# Designing a minibinder against a DUF3168 protein

The target is a DUF3168 domain-containing protein from Stappiaceae, and the sequence used here may be one domain of it.

Target sequence: MSLSGVQTALRAGLFSLLKADGVLSGLLGPDRIFETPPRADAFPYLVLESMETRPLLTEIGEGMVHTLALSVFSRKLSRDEAAQAAGRAAEVLMTGPVSLTGNRLVNLTLTSVLSRKLRDGRGYRASSSLRAVTEPLT

The site lies mostly on the target's beta strands, with arginines around its margins. We start from a 90-residue minibinder.

Starting design: GTSLQIGEVKNDPNKYYLEITKYGESKEDPDGFELLQILDKKDVKEDASDKEIIIAMLESNIESFKEMGLPEDEDIIEELEELLEELKNS

The binder's third strand pairs with the target's, as binder Glu34, Leu36 and Ile38 form backbone hydrogen bonds with target Ser115, Val113 and Thr111. Two binder helices cover the neighboring surface, including target Thr67, Ala69 and Leu114. Every structure and outcome here is computed, and none has been measured. Each design mutates the current lead, initially the starting design, and is compared with it.

Design 1. L70V has no expected effect on affinity. Leu70, in the loop between the binder's helices, rests against target Glu49 and Ser50, while the shorter valine reaches only Glu49. The Ser50 contact seems dispensable, but with no gain the lead is unchanged.

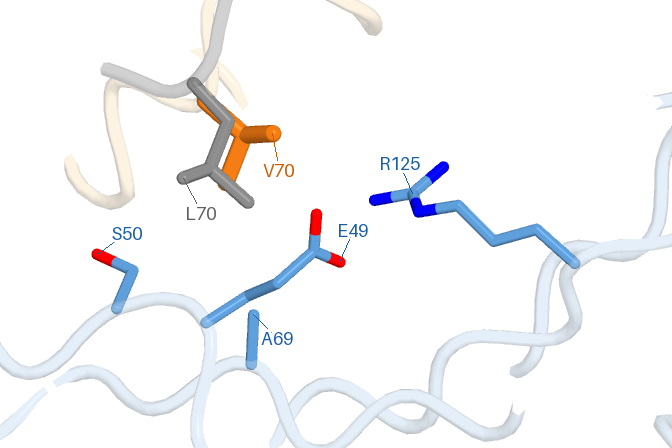
L70V near target Glu49, Ser50, Ala69 and Arg125, with the old side chain in gray, the new one in orange and target residues in blue. Only one of the repeated predictions is pictured each time, with dashes for its possible hydrogen bonds; a bond that most other predictions lack is treated as absent in the text.

Design 2. With L36M, M68G and D75W, predicted binding is much worse. The binder docks differently: Met36 pairs with target Leu57 instead of Val113, and Trp75 trades a salt bridge to target Arg116 for contact with Leu57. Glycine loses the grip that binder Met68 had on target Thr67, Ala69 and Ser129. Any of the three could drive the move.

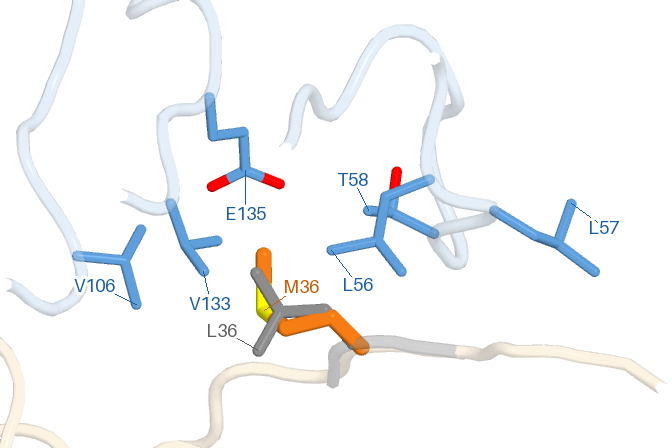
L36M with target Leu56, Leu57, Thr58, Val106, Val133 and Glu135, the old binder overlaid on the new model.

Design 3. E34L, L70Q and D73V together are predicted to be unfavorable for binding. Leu34 keeps the strand pairing but cannot form a salt bridge with target Arg79, and Gln70 contacts only target Ser50. Val73 gives up the bridge to target Arg125, which binder Glu72 takes over. Binder Met68 also loses its hydrogen bond to Ser50, so several losses may add up.

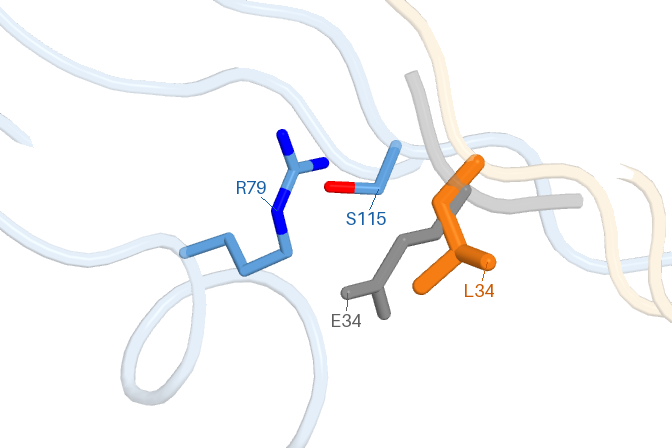
E34L beside target Arg79 and Ser115.

Design 4. The Q37K variant is modelled to bind far more loosely. Gln37, on the pairing strand, only grazes target Thr111 and Ser112, whereas the lysine forms a salt bridge with target Glu59 in another docking arrangement. A positive charge here may favor that alternative, and a new salt bridge alone is no sign of progress.

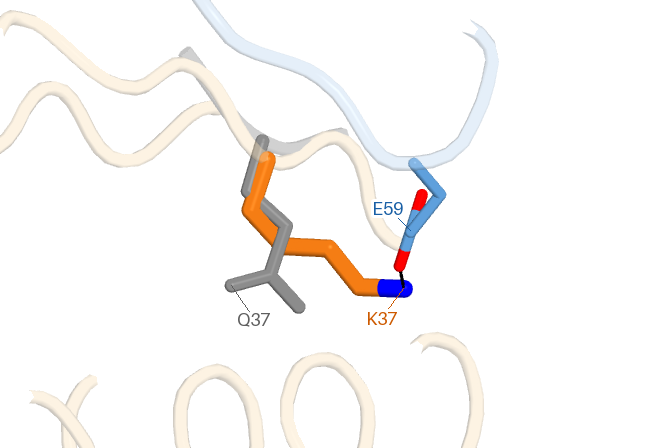
Q37K and target Glu59, with the old binder superimposed on the new model.

Design 5. Predicted affinity for the S26K, F33Y and L35Y variant drops sharply. Binder loop position 26 makes no lasting contact before or after. Tyr33 shifts from target Leu114 to Arg116, while Tyr35 keeps Leu114 and adds Ser112. In the first helix, binder Glu67 lets go of target Thr67 and Met68 loses its hydrogen bond to target Ser50. Bulkier strand residues may be displacing that helix.

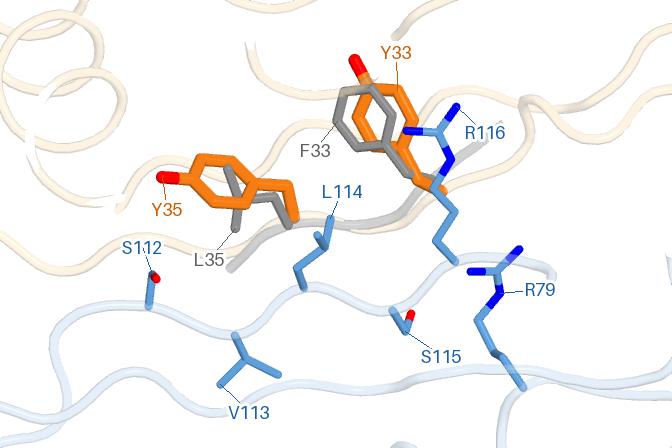
L35Y and F33Y with target Arg79 and the stretch from Ser112 to Arg116.

Design 6. F33Y alone has no expected effect on affinity. The ring keeps target Leu114 and adds Arg116, and binder Glu72 gains a salt bridge to target Arg125. Since the added hydroxyl is tolerated, suspicion for design 5 falls on the other mutations or their combination.

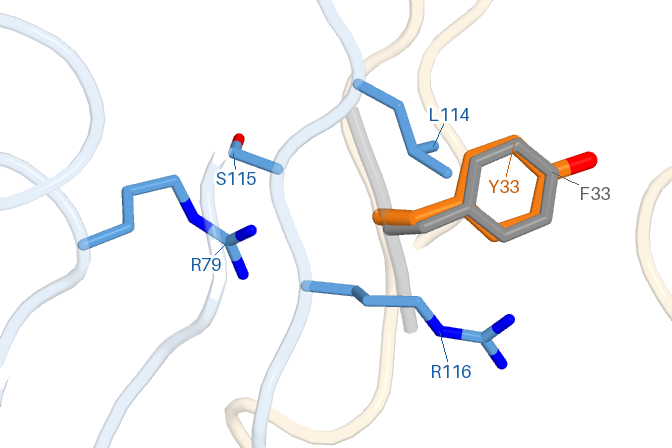
F33Y among target Arg79, Leu114, Ser115 and Arg116.

Design 7. With F33M, E67S and E72D, predicted binding worsens. Met33 still covers target Leu114 and adds Arg116. Asp72, in the second helix, bridges to target Arg119 but sits near the like-charged Glu49. Ser67 gives up a salt bridge to target Arg54 and a hydrogen bond to target Thr67. That lost reach is a plausible cause, though it is not isolated.

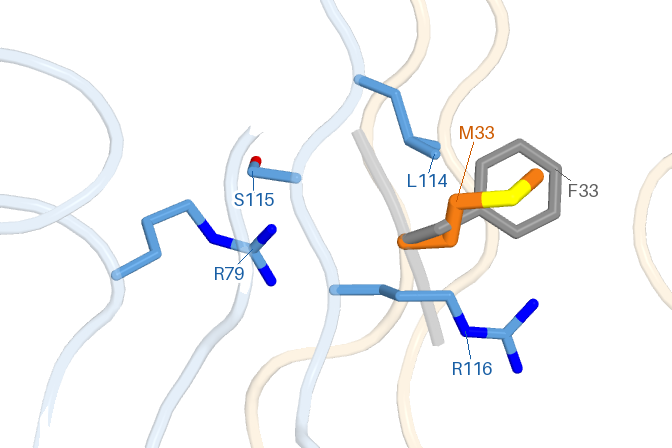
F33M with target Arg79, Leu114, Ser115 and Arg116.

Design 8. I38L, L39K and M68I are predicted to be strongly unfavorable as a set. The binder relocates, and Leu38 lies against target Arg104, Val106 and Glu135 instead of pairing with Thr111. Ile68 merely brushes target Glu59, and position 39 stays out of steady contact. Isoleucine suits strands better than leucine, which may matter at 38.

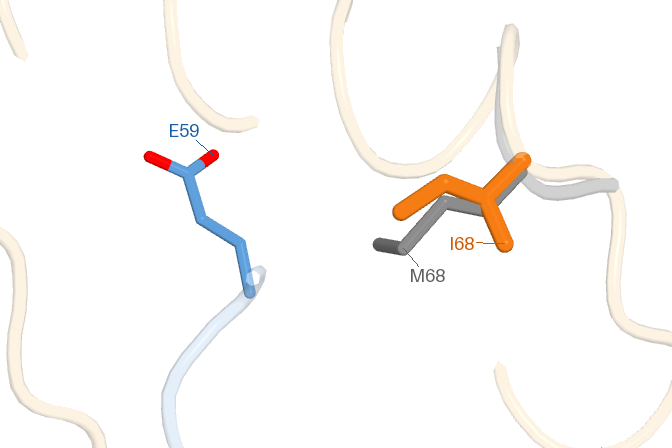
M68I and target Glu59, with the old binder overlaid on the new model.

Design 9. The Q37F variant is modelled to bind more tightly. Where glutamine skimmed target Thr111 and Ser112, phenylalanine settles against Ser112. An aromatic ring suits a strand and can lie over a small side chain, which may outweigh the contacts that binder Phe33 and Phe65 lose with target Leu114. This becomes the current lead, and Q37F carries forward.

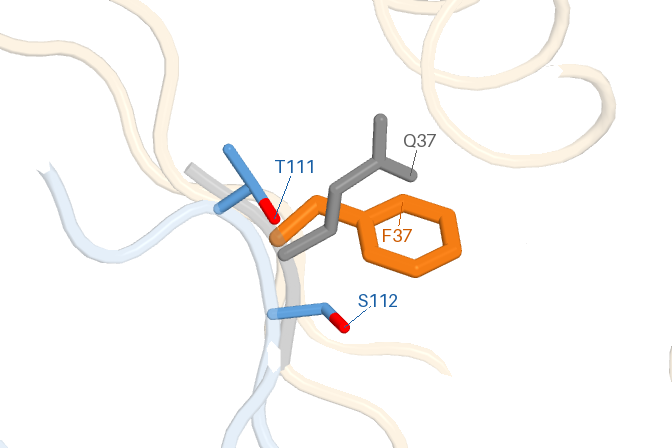
Q37F beside target Thr111 and Ser112.

Design 10. Predicted affinity for the M68I variant stays about the same. Isoleucine keeps the backbone hydrogen bond to target Ser50 and the packing against Thr67 and Ala69, but loses side-chain contact with Ser50 and Ser129. Binder Asp73 gains a salt bridge to target Arg116. A shorter hydrophobic residue seems sufficient, though the lead keeps methionine.

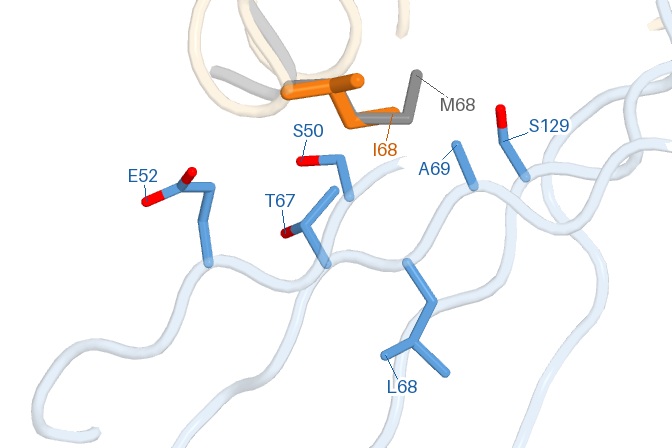
M68I with target Ser50, Glu52, Thr67, Leu68, Ala69 and Ser129.

Design 11. The expected effect of N61Q on affinity is detrimental. Asn61, in the binder's first helix, lightly touches target Thr111 and Ser112, and the longer glutamine forms a hydrogen bond to the Thr111 backbone. That looks like a gain, so the contacts do not explain the result.

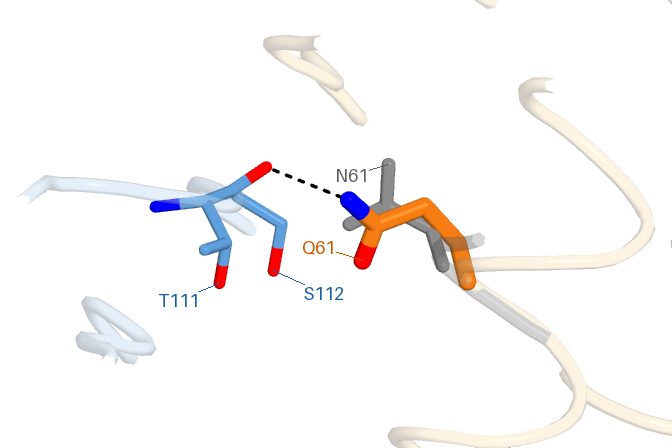
N61Q near target Thr111 and Ser112.

Design 12. With P30R, L36E and F37Y, predicted binding is much worse. Arg30 loses proline's light touch on target Lys117, Glu36 keeps the backbone pairing with Val113, and Tyr37 contacts both Thr111 and Ser112. The contacts change too little to explain such a fall. Putting a charge into the pairing strand or loosening the proline loop could be responsible.

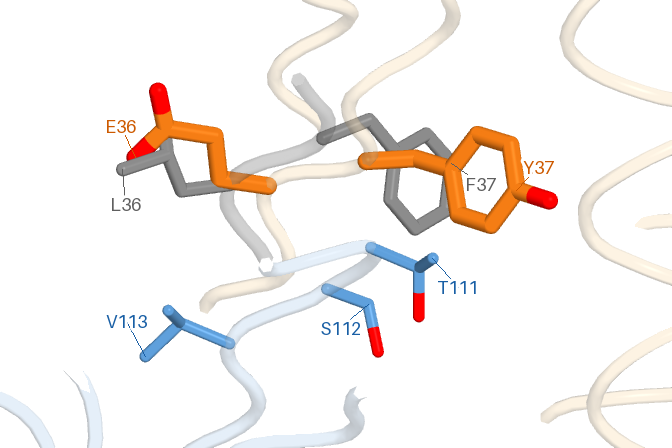
L36E and F37Y along target Thr111, Ser112 and Val113.

Design 13. N61Q, M68I and I76V are predicted to be unfavorable together. Gln61 again bonds to the backbone of target Thr111, and Ile68 again keeps target Thr67 and Ala69. Val76, in the second helix, holds target Leu114 but no longer reaches Arg116. N61Q lowered predicted binding by itself, making it the likeliest cause.

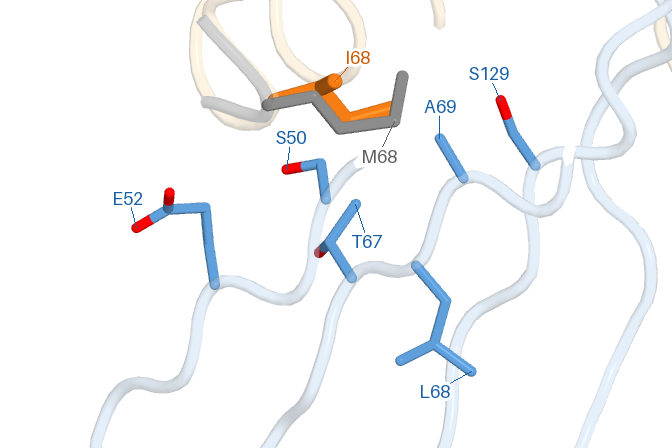
M68I among target Ser50, Glu52, Thr67, Leu68, Ala69 and Ser129.

Design 14. The E72S variant is modelled to bind more loosely. Serine removes a like-charge encounter with target Glu49, and its backbone forms a hydrogen bond to target Arg116, while binder Met68 loses target Ser129. Relieving repulsion ought to help, so the contacts offer no clear explanation.

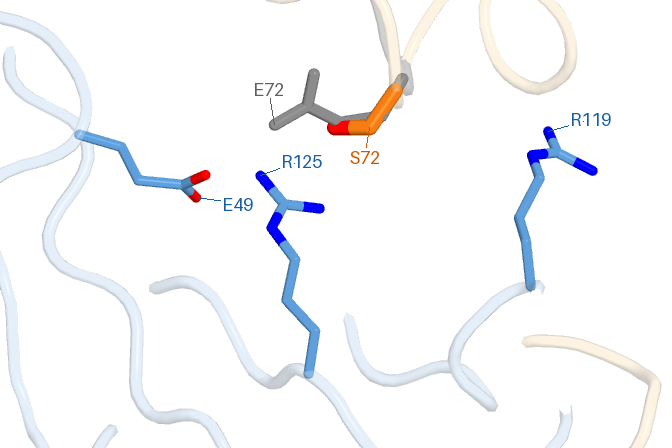
E72S with target Glu49, Arg119 and Arg125.

Design 15. Predicted affinity for the F33H, E67F and E72V variant holds steady. Position 33 remains in only light contact, and Val72 grazes target Arg116 and Arg125. Phe67 gives up the salt bridge and hydrogen bond but spreads over target Glu52, Thr53, Arg54 and Thr67. Broad packing may stand in for polar contacts here, which the serine of design 7 could not offer.

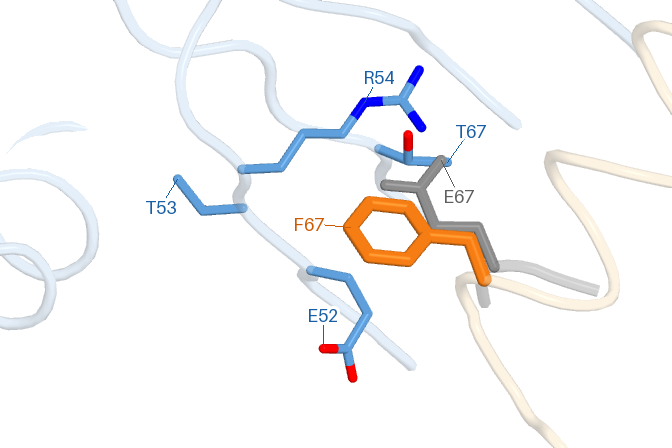
E67F beside target Glu52, Thr53, Arg54 and Thr67.

Design 16. S64M has no expected effect on affinity. Ser64, in the first helix, hardly meets target Thr67, while methionine reaches Thr67, Thr111, Ser129 and Leu130. There is evidently room, but covering this largely polar patch seems to earn little.

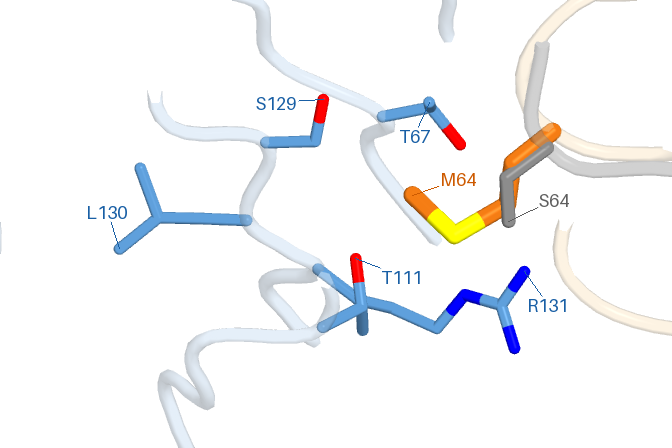
S64M with target Thr67, Thr111, Ser129, Leu130 and Arg131.

Design 17. With M68K, E72H and D73W, predicted binding worsens greatly. The binder docks another way, with Lys68 bonding to the backbone of target Glu59 and His72 holding no stable contact. Trp73 lies against target Leu57 in place of the salt bridge to Arg125. As in design 2, losing the hydrophobic side chain at 68 may contribute, although both designs also add a tryptophan.

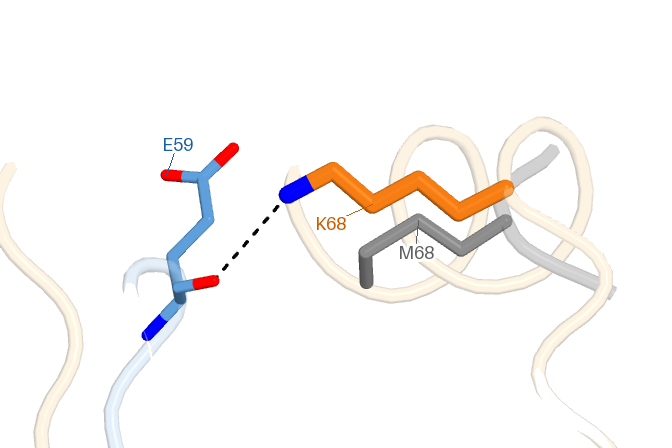
M68K and target Glu59, with the old binder superimposed on the new model.

Design 18. E72D, D73F and I76V are predicted to be favorable for binding. Asp72 leaves target Glu49 behind, forms salt bridges with Arg119 and Arg125, and makes a backbone hydrogen bond to Arg116. Phe73 swaps its predecessor's Arg125 bridge for packing against target Leu114 and Ser127, and Val76 keeps Leu114. The helix appears to divide the work better, with acid facing arginines and a ring facing leucine, though no single mutation can claim the credit. All three carry forward into the new lead.

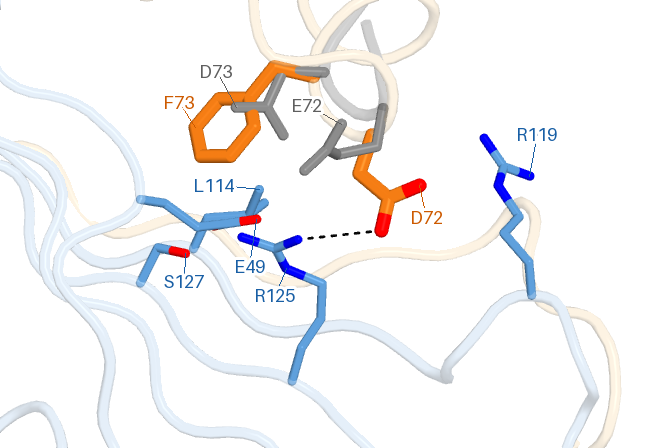
E72D and D73F with target Glu49, Leu114, Arg119, Arg125 and Ser127.

Design 19. The L35Y variant is modelled to bind far more loosely. Tyrosine keeps target Leu114 and adds a hydrogen bond to Arg116. However, binder Pro30 loses its own bond to Arg116, Phe33 loses Leu114, and Asp72 comes close to target Glu49. The larger ring probably crowds its neighbors, which would also fit design 5.

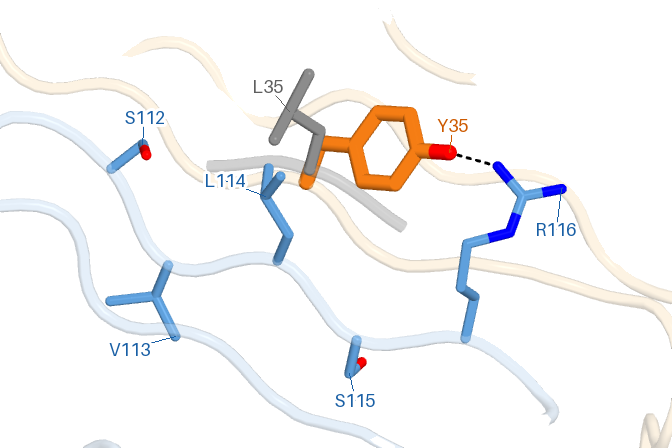
L35Y along target Ser112, Val113, Leu114, Ser115 and Arg116.

The best overall is design 18, carrying Q37F, E72D, D73F and I76V. It is predicted to bind far better than the starting design, with a confidently modelled interface.

Final design: GTSLQIGEVKNDPNKYYLEITKYGESKEDPDGFELLFILDKKDVKEDASDKEIIIAMLESNIESFKEMGLPDFEDVIEELEELLEELKNS

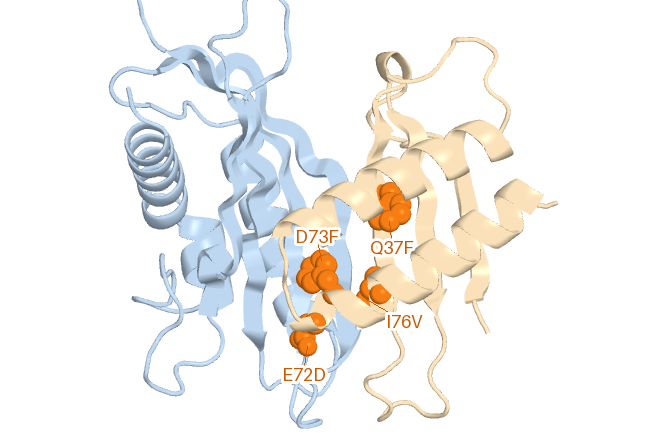
The final complex, with the target in pale blue, the binder in pale orange and side chains that differ from the start as orange spheres.

The predictions favor a binder that pairs its strand, through positions 34, 36 and 38, with target Ser115, Val113 and Thr111. Along that strand they favor leucine at 35 and phenylalanine at 37, over target Ser112. Binder Phe33, Leu35, Phe73 and Val76 form a hydrophobic cluster around target Leu114, with some freedom at 33. A hydrophobic residue at binder position 68, methionine or isoleucine, covers target Thr67 and Ala69.

Around this core, the favored design meets the target's positive charges with acids. Binder Glu34 faces Arg79, Glu28 faces Lys117, and Asp31, Asp72 and Asp75 engage Arg116, Arg119 and Arg125 between them. Binder Glu67 meets target Arg54, although phenylalanine was tolerated there in one combination.

The clearest things to avoid are tyrosine at binder position 35 and lysine at 37, followed by glutamine at 61 and serine at 72, since each lowers predicted binding alone. Glycine or lysine at 68 and substitutions at 36 or 38 also look risky, but were tried only alongside other mutations.